Point edits to a minibinder against a bacterial phosphoribulokinase/uridine kinase domain-containing protein

Target sequence: MKISNELLEKIKTLPTPRVIGISGFGGAGKSTFAEMLSKMLDAPVICVDQFGIDRTIEDYTHWEGLDLKRLEKEVLIPFSKGDNAVRYGHWDHSANAIVEMTEVPNNGTLIIEGVGLFRPEILKYFSYKIWIDAPQDVAKERGKKRDREVHKNPQDEKWNGPWKRNDMEYFETYRPKEISDFIVQNP

Starting binder: MQKKAFYLRRRDRRYRVIPLPAGSPDLKAGLDGDSYLIYNVADPSDEVWVPGDVELAELFDYLP

The predicted pose of the binder on its target:
Amino acid sequence: MKISNELLEKIKTLPTPRVIGISGFGGAGKSTFAEMLSKMLDAPVICVDQFGIDRTIEDYTHWEGLDLKRLEKEVLIPFSKGDNAVRYGHWDHSANAIVEMTEVPNNGTLIIEGVGLFRPEILKYFSYKIWIDAPQDVAKERGKKRDREVHKNPQDEKWNGPWKRNDMEYFETYRPKEISDFIVQNP
Amino acid sequence: MQKKAFYLRRRDRRYRVIPLPAGSPDLKAGLDGDSYLIYNVADPSDEVWVPGDVELAELFDYLP
């Protein structure tokens, strides 16, 4: 997977402050692509996994349980207004709490990546939307391998069950690939 | 007020934030409400006390 000069030049023409969204199925390569783009644009990356919700709330594992209100309040609004920095909390599921608040300077470009990202409530904030395209089963098997081998935390039942269901529901409901401005193939 | 301790990170500096509810025996003398104790991890004598109703993002404004 590589970043084309076409994509880089397009992003650089967008007005600042600009928010670049990267979405795709779990395991599709979103984080890797976001890191590469971050280095080329000198732009920070925020992963939406940092916006989890309290485990005591019903259905907290569903992608709708992503705390979009906190993402909007701590990141999207301040960044889009041109604040000098955004300050957001890193959610830890084991702790069921924010474990660290990070101050991220606003240099005009912000990258946000995640599953369930291209939702109607926040679409207006994205200057450019990128879909990392991989078949769901392929992305899922990559995610299972990464959890097993890199993170040393096998989670096959979640990948095969609720996380697959969440990915497919998001894809079918909001058509995130179709509304994206740019498609990155990662078969 | 978040009840669990956490960190603030600004560039290469980390600060520990300890939430102390009203009535805690660990509150600074003279404080009677929910408070945050914030100190620099690299220099714990560099500390500040912040009212517990300050939003988490605003805690950065109290750092030296």
């Amino acid at each position: 997977m590589k970043i084309s000069n076409e994509l880089l030049e397009k992003i650089k023409t967008l007005p600042t402050p600009r928010v670049i969204g990267i979405s795709g199925f779990g395991g599709a390569g979103k984080s890797t692509f976001a890191e590469m783009l971050s280095k080329m644009l000198d732009a920070p990356v925020i992963c939406v996994d940092q916006f989890g919700i309290d485990r005591t709330i019903e259905d907290y594992t569903h992608w709708e349980g992503l705390d979009l209100k906190r993402l909007e309040k701590e990141v999207l609004i301040p960044f889009s207004k041109g604040d000098n920095a955004v300050r957001y909390g890193h959610w830890d599921h084991s702790a069921n709490a924010i474990v660290e608040m990070t101050e991220v300077p606003n240099n005009g470009t912000l990258i946000i990546e995640g599953v369930g990202l291209f939702r109607p409530e926040i679409l207006k904030y994205f200057s450019y939307k990128i879909w990392i395209d991989a078949p769901q089963d392929v992305a899922k098997e990559r995610g299972k391998k990464r959890d097993r081998e890199v993170h040393k935390n096998p989670q096959d039942e979640k990948w095969n069950g609720p996380w697959k269901r969440n990915d497919m529901e998001y894809f079918e409901t909001y058509r995130p690939k179709e509304i994206s401005d740019f498609i990155v193939q990662n078969p | 007020m978040q009840k669990k301790a956490f960190y603030l990170r600004r560039r290469d500096r980390r600060y520990r934030v300890i939430p102390l509810p009203a009535g805690s025996p660990d509150l600074k003398a003279g404080l009677d409400g929910d408070s945050y104790l914030i100190y620099n991890v690299a220099d714990p004598s560099d500390e500040v006390w912040v009212p517990g109703d300050v939003e988490l993002a605003e805690l950065f404004d109290y750092l030296p």

All structures and binding outcomes here are computed predictions, with no affinity measurements behind them.

1. D61P. Asp61, in the binder's helix, forms a salt bridge with target Arg87. This edit presumably makes the binder inferior to the current lead, the starting design. Proline makes no lasting target contact, and the likely costs are the lost charge pair and a disturbed helix.

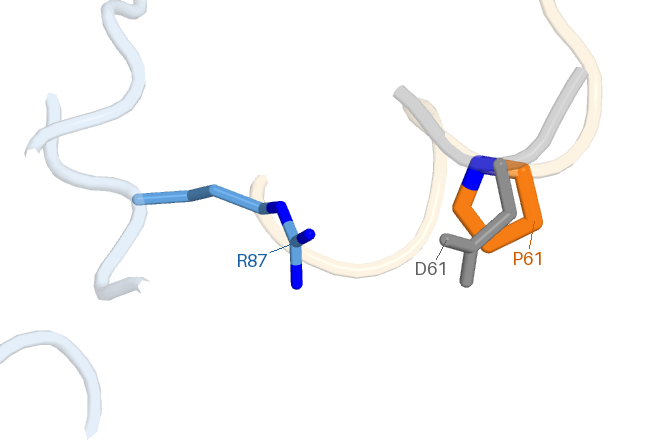
D61P near target Arg87, with the old side chain gray, the new one orange and target residues blue. Dashes in these pictures mark polar contacts in a single prediction; a bond that most other predictions lack is treated as absent in the text.

2. R9Y. Arg9, on the binder's first strand, makes a salt bridge with target Glu100 and backbone hydrogen bonds with Met101 and Glu103. If tested, this mutant should come out behind the current lead. Tyrosine touches Glu100 but loses the salt bridge and the Glu103 bond. Binder Tyr7 and Arg10 also lose interactions, so the ring may unsettle its neighbors.

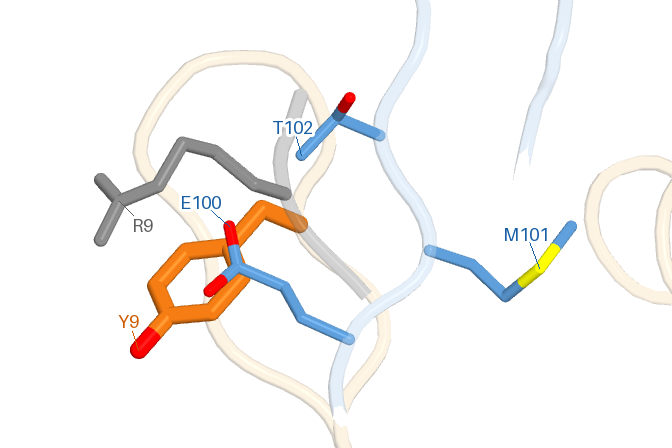
R9Y with target Glu100, Met101 and Thr102.

3. A5I. Ala5, in the loop before that strand, only grazes target Ile98. The mutant is expected to bind much more weakly than the current lead. No reliable binding arrangement emerges. So faint an original contact doesn't explain this, though the loop may not tolerate extra bulk.

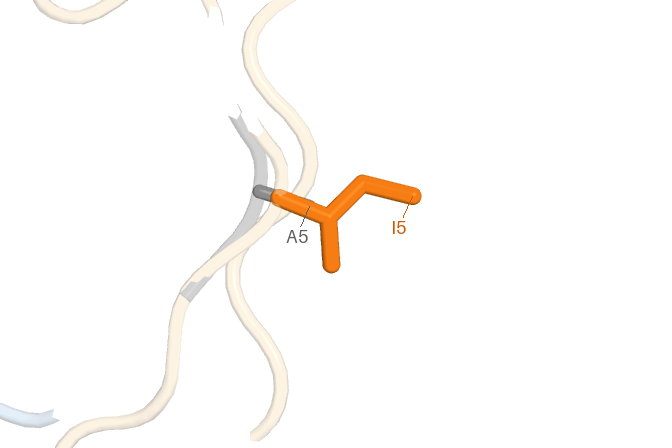
A5I overlaid on the earlier design's pose, with no target residue close enough to draw.

4. R10F. Arg10, on the first strand, forms a salt bridge with target Glu103 but sits near the similarly charged Arg87. The edit is predicted to enhance affinity, and this mutant becomes the current lead. Phenylalanine still lies against Glu103, although binder Gln2 lets go of target Ile98, and binder Lys4 of Ala97. Relieving the repulsion from Arg87 probably outweighs the lost salt bridge.

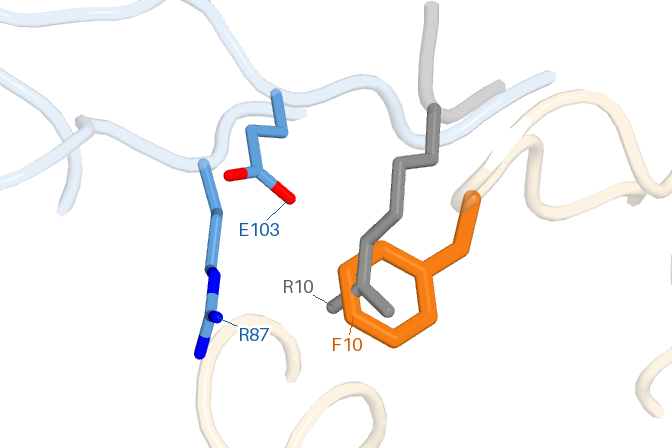
R10F with target Arg87 and Glu103.

5. L56Q. Leu56, in the binder's helix, rests against target Met101. The prediction is much looser binding than the current lead, which now carries R10F. Glutamine instead contacts target Ala97 and Ile98, hydrogen bonding to the latter's backbone. That apparently cannot replace a hydrophobic fit against methionine.

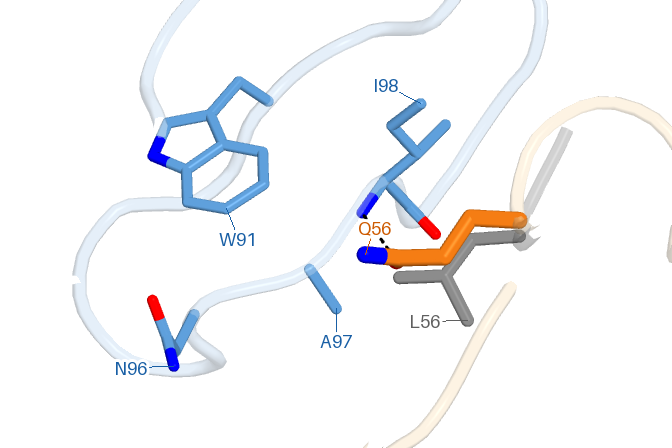
L56Q with target Trp91, Asn96, Ala97 and Ile98, the old binder overlaid on the new pose.

6. A5F. This returns to the loop alanine that just brushes target Ile98. The edit presumably leaves the binder far inferior to the current lead. The model cannot place it with confidence. Branched and aromatic replacements fare alike, suggesting that the binder needs a small residue here.

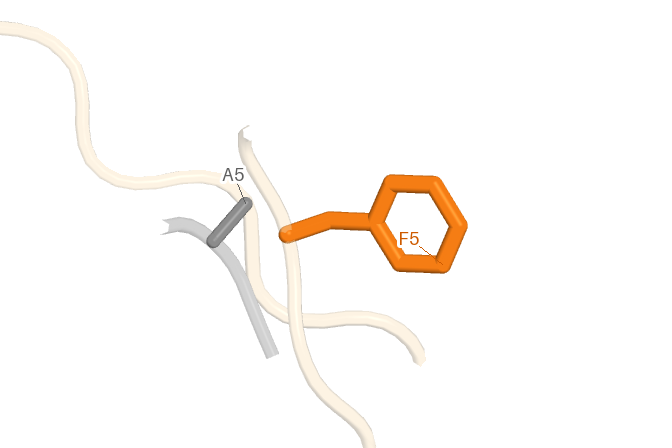
A5F, with no target residue near enough to show.

7. F60E. Phe60, in the binder's helix, lies across target Arg87, Met101 and Thr102. In a test, this mutant should fall far behind the current lead. No convincing complex forms. Glutamate could in principle pair with Arg87, but it probably cannot replace the ring's broad nonpolar surface.

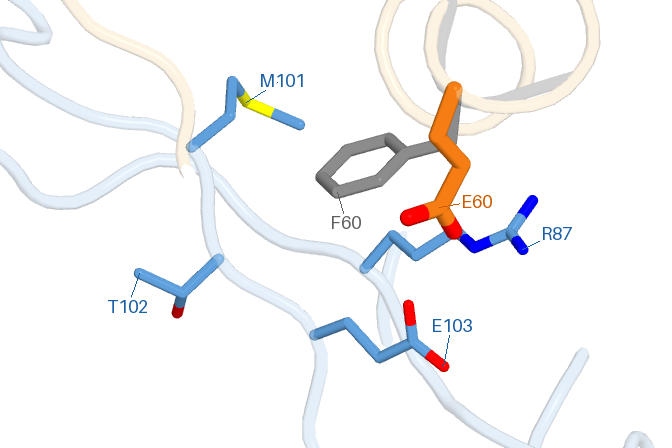
F60E overlaid on the earlier design's pose, with target Arg87, Met101, Thr102 and Glu103.

8. L56P. The edit again replaces the helical leucine against target Met101. Modelled binding is much weaker than for the current lead. Proline still touches Met101, so contact alone is not enough. It offers less hydrophobic surface and lacks a backbone NH, which may distort the helix.

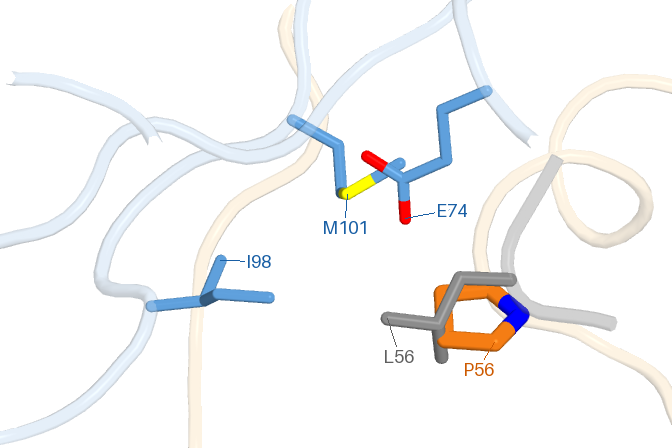
L56P with target Glu74, Ile98 and Met101.

9. R9V. In the current lead, strand residue Arg9 has its salt bridge to target Glu100 and a backbone bond to Met101. This edit is predicted to be roughly neutral for affinity and is not carried forward. Valine keeps the backbone bond and touches Glu100, while binder Gln2 and Lys4 regain their contacts. The salt bridge seems dispensable, perhaps because valine suits a strand and is more compact than tyrosine.

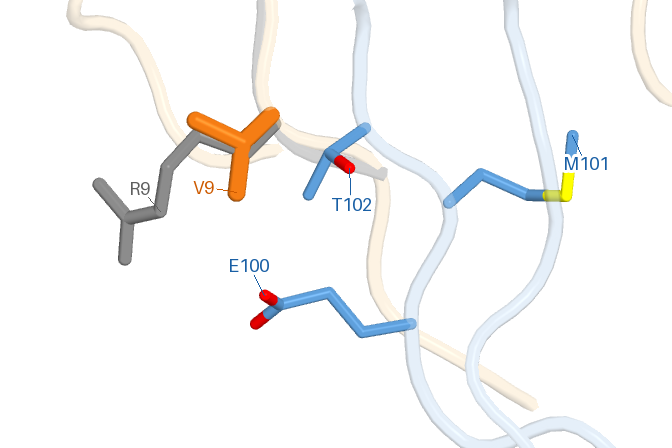
R9V with target Glu100, Met101 and Thr102.

10. F60D. The helical ring spanning target Arg87, Met101 and Thr102 becomes aspartate. The binder is expected to be far looser than the current lead. As with glutamate, no trustworthy docking results. A short, charged side chain probably leaves Met101 poorly covered.

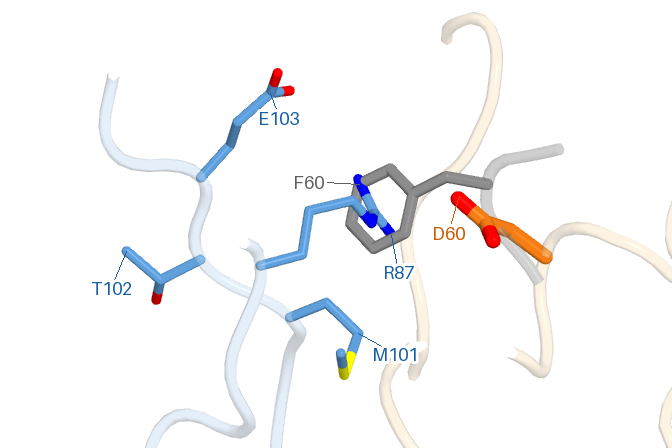
F60D with target Arg87, Met101, Thr102 and Glu103.

11. K4P. Lys4, in the binder's N-terminal loop, hydrogen bonds to the backbone of target Ala95. The edit presumably makes the binder far inferior to the current lead. Proline only skims target Ala97. It cannot donate a hydrogen bond, and its rigidity may also reshape the loop.

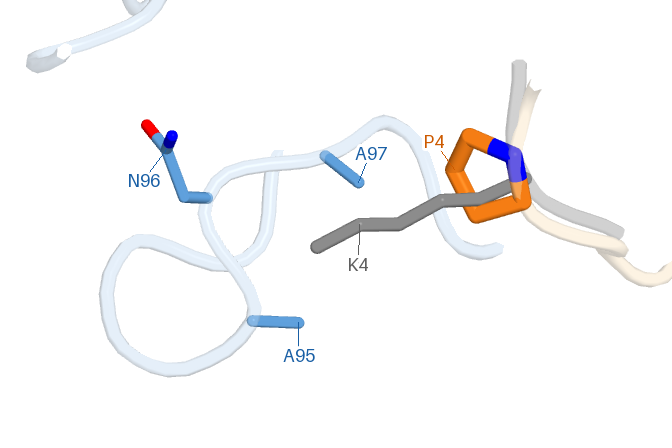
K4P with target Ala95, Asn96 and Ala97.

12. F6D. Phe6, on the first strand, nestles against target Val99 and Met101. If tested, this mutant should trail the current lead by a wide margin. Aspartate finds no stable partner and the binder shifts, breaking its Lys4 bond to target Ala95, its Tyr7 backbone bond to Val99 and its Glu55 salt bridge to Lys73. The ring probably anchors the strand on this hydrophobic patch.

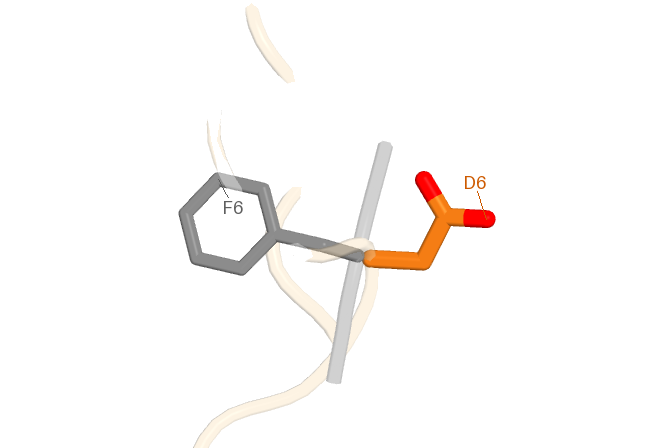
F6D with the old binder overlaid on the new pose and no target residue close enough to draw.

13. Y7L. Tyr7, on the same strand, pairs its backbone with target Val99 and Met101 and leans on Glu100. The mutant is predicted to bind more strongly than the current lead and takes its place, keeping R10F. Leucine preserves those interactions. Binder Gln2 now engages target Ala97 and Ile98, though binder Arg14 loses a salt bridge to Glu100. The local contacts don't explain the gain, but a smaller side chain may let the N-terminal loop settle.

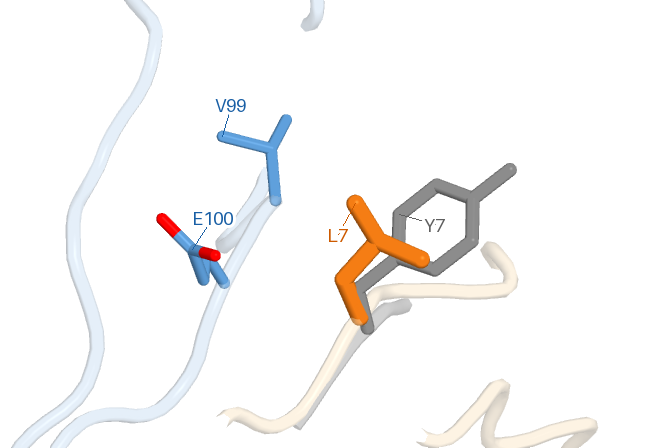
Y7L with target Val99 and Glu100.

14. F60L. Leucine replaces the helical phenylalanine covering target Arg87, Met101 and Thr102. Relative to the current lead, the edit is predicted to reduce affinity sharply. Again there is no dependable bound arrangement. Hydrophobicity alone looks insufficient, so the ring's size and flat face probably matter, perhaps through a cation-pi interaction with Arg87.

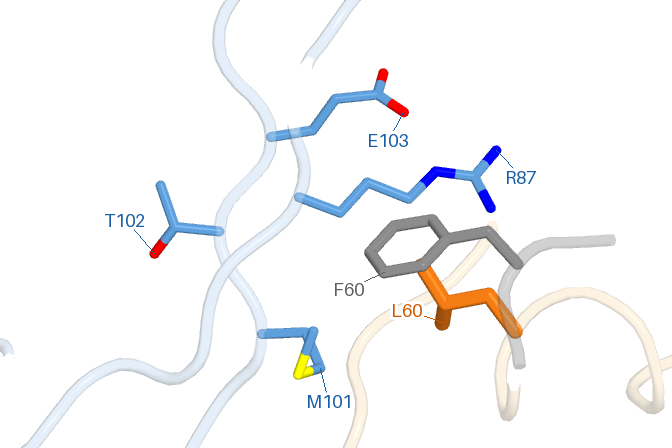
F60L with target Arg87, Met101, Thr102 and Glu103.

15. K4E. Loop residue Lys4 bonds to the backbone of target Ala95 and, in the current lead, also touches Ala97. The mutant is modelled as a looser binder than that lead. Glutamate keeps the Ala97 contact but loses the hydrogen bond, and binder Gln2 slips off Ala97. Together with the proline result, this suggests that the Ala95 bond helps pin the loop.

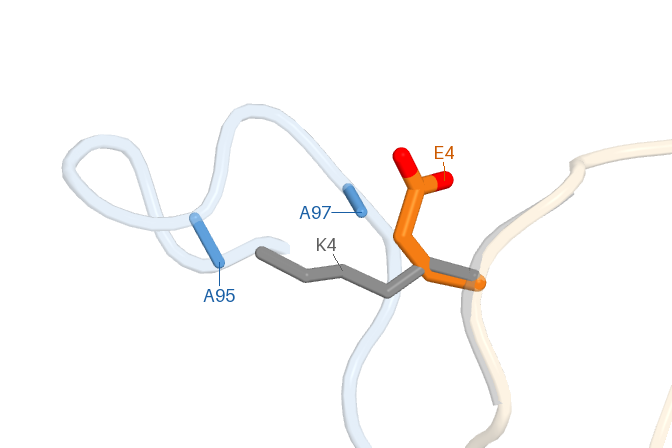
K4E with target Ala95 and Ala97.

16. F10Y. Phe10, on the first strand, sits against target Glu103. Adding a hydroxyl presumably makes the binder inferior to the current lead. Tyrosine keeps that contact, but binder Gln2 loses its Ala97 contact and its hydrogen bond to Ile98. The cause is unclear, though the hydroxyl may shed water without gaining a partner.

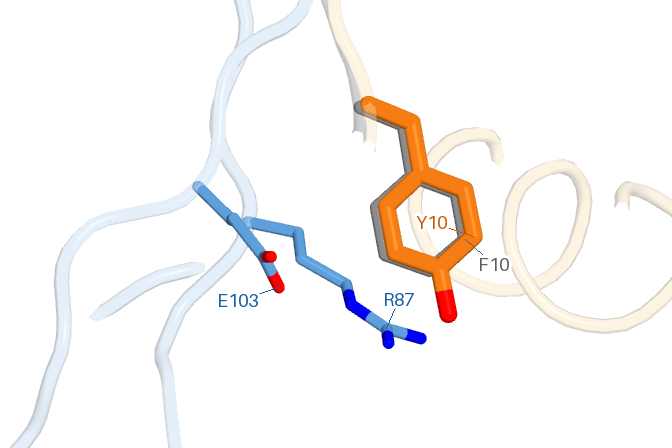
F10Y with target Arg87 and Glu103.

17. L8F. Leu8, mid-strand, presses against target Met101. In a test, this mutant should land far behind the current lead. No credible complex is found. Binder Phe6, Leu56 and Phe60 already surround that methionine, so another ring probably overcrowds the site.

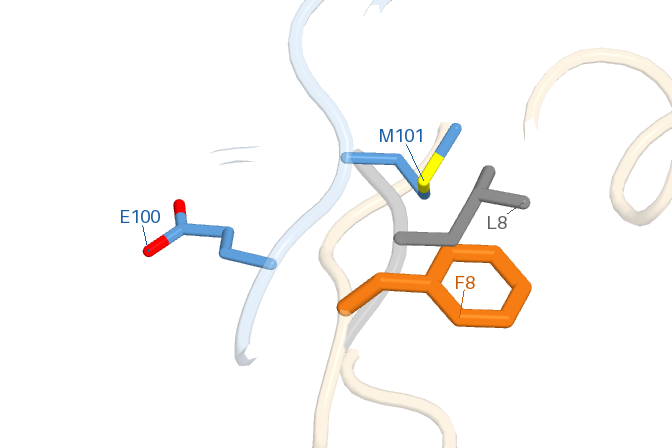
L8F with target Glu100 and Met101.

The best design overall is Y7L+R10F, predicted to bind far better than the starting design and with a confidently modelled interface.

Final sequence: MQKKAFLLRFRDRRYRVIPLPAGSPDLKAGLDGDSYLIYNVADPSDEVWVPGDVELAELFDYLP

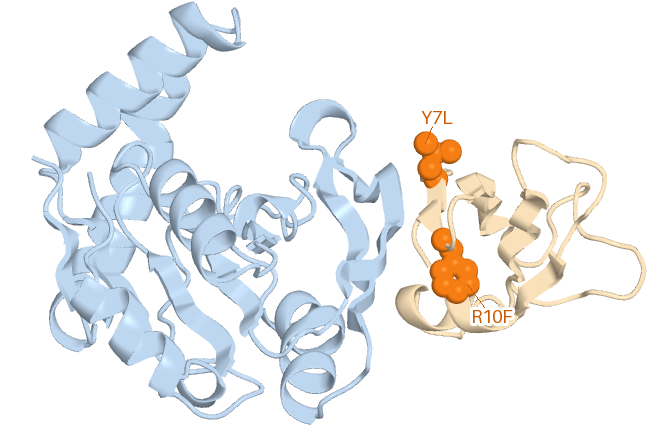
The final complex, with the target pale blue, the binder pale orange and the side chains of Y7L+R10F as orange spheres.

The predictions favor a binder strand that pairs with the target backbone at Val99 and Met101, with a fitted hydrophobic cluster around Met101. On the binder, that means phenylalanine at 6 and 60 and leucine at 8 and 56. Leucine is preferred to tyrosine at 7, and phenylalanine to arginine or tyrosine at 10, near target Arg87 and Glu103. Position 9 accepts arginine or valine.

At the edges, the predictions favor keeping binder Lys4 for its bond to target Ala95, a small residue at 5, and Asp61 opposite target Arg87. They argue against polar or charged residues in the cluster, a bigger side chain at 8 or a smaller one at 60, and proline at 4, 56 or 61.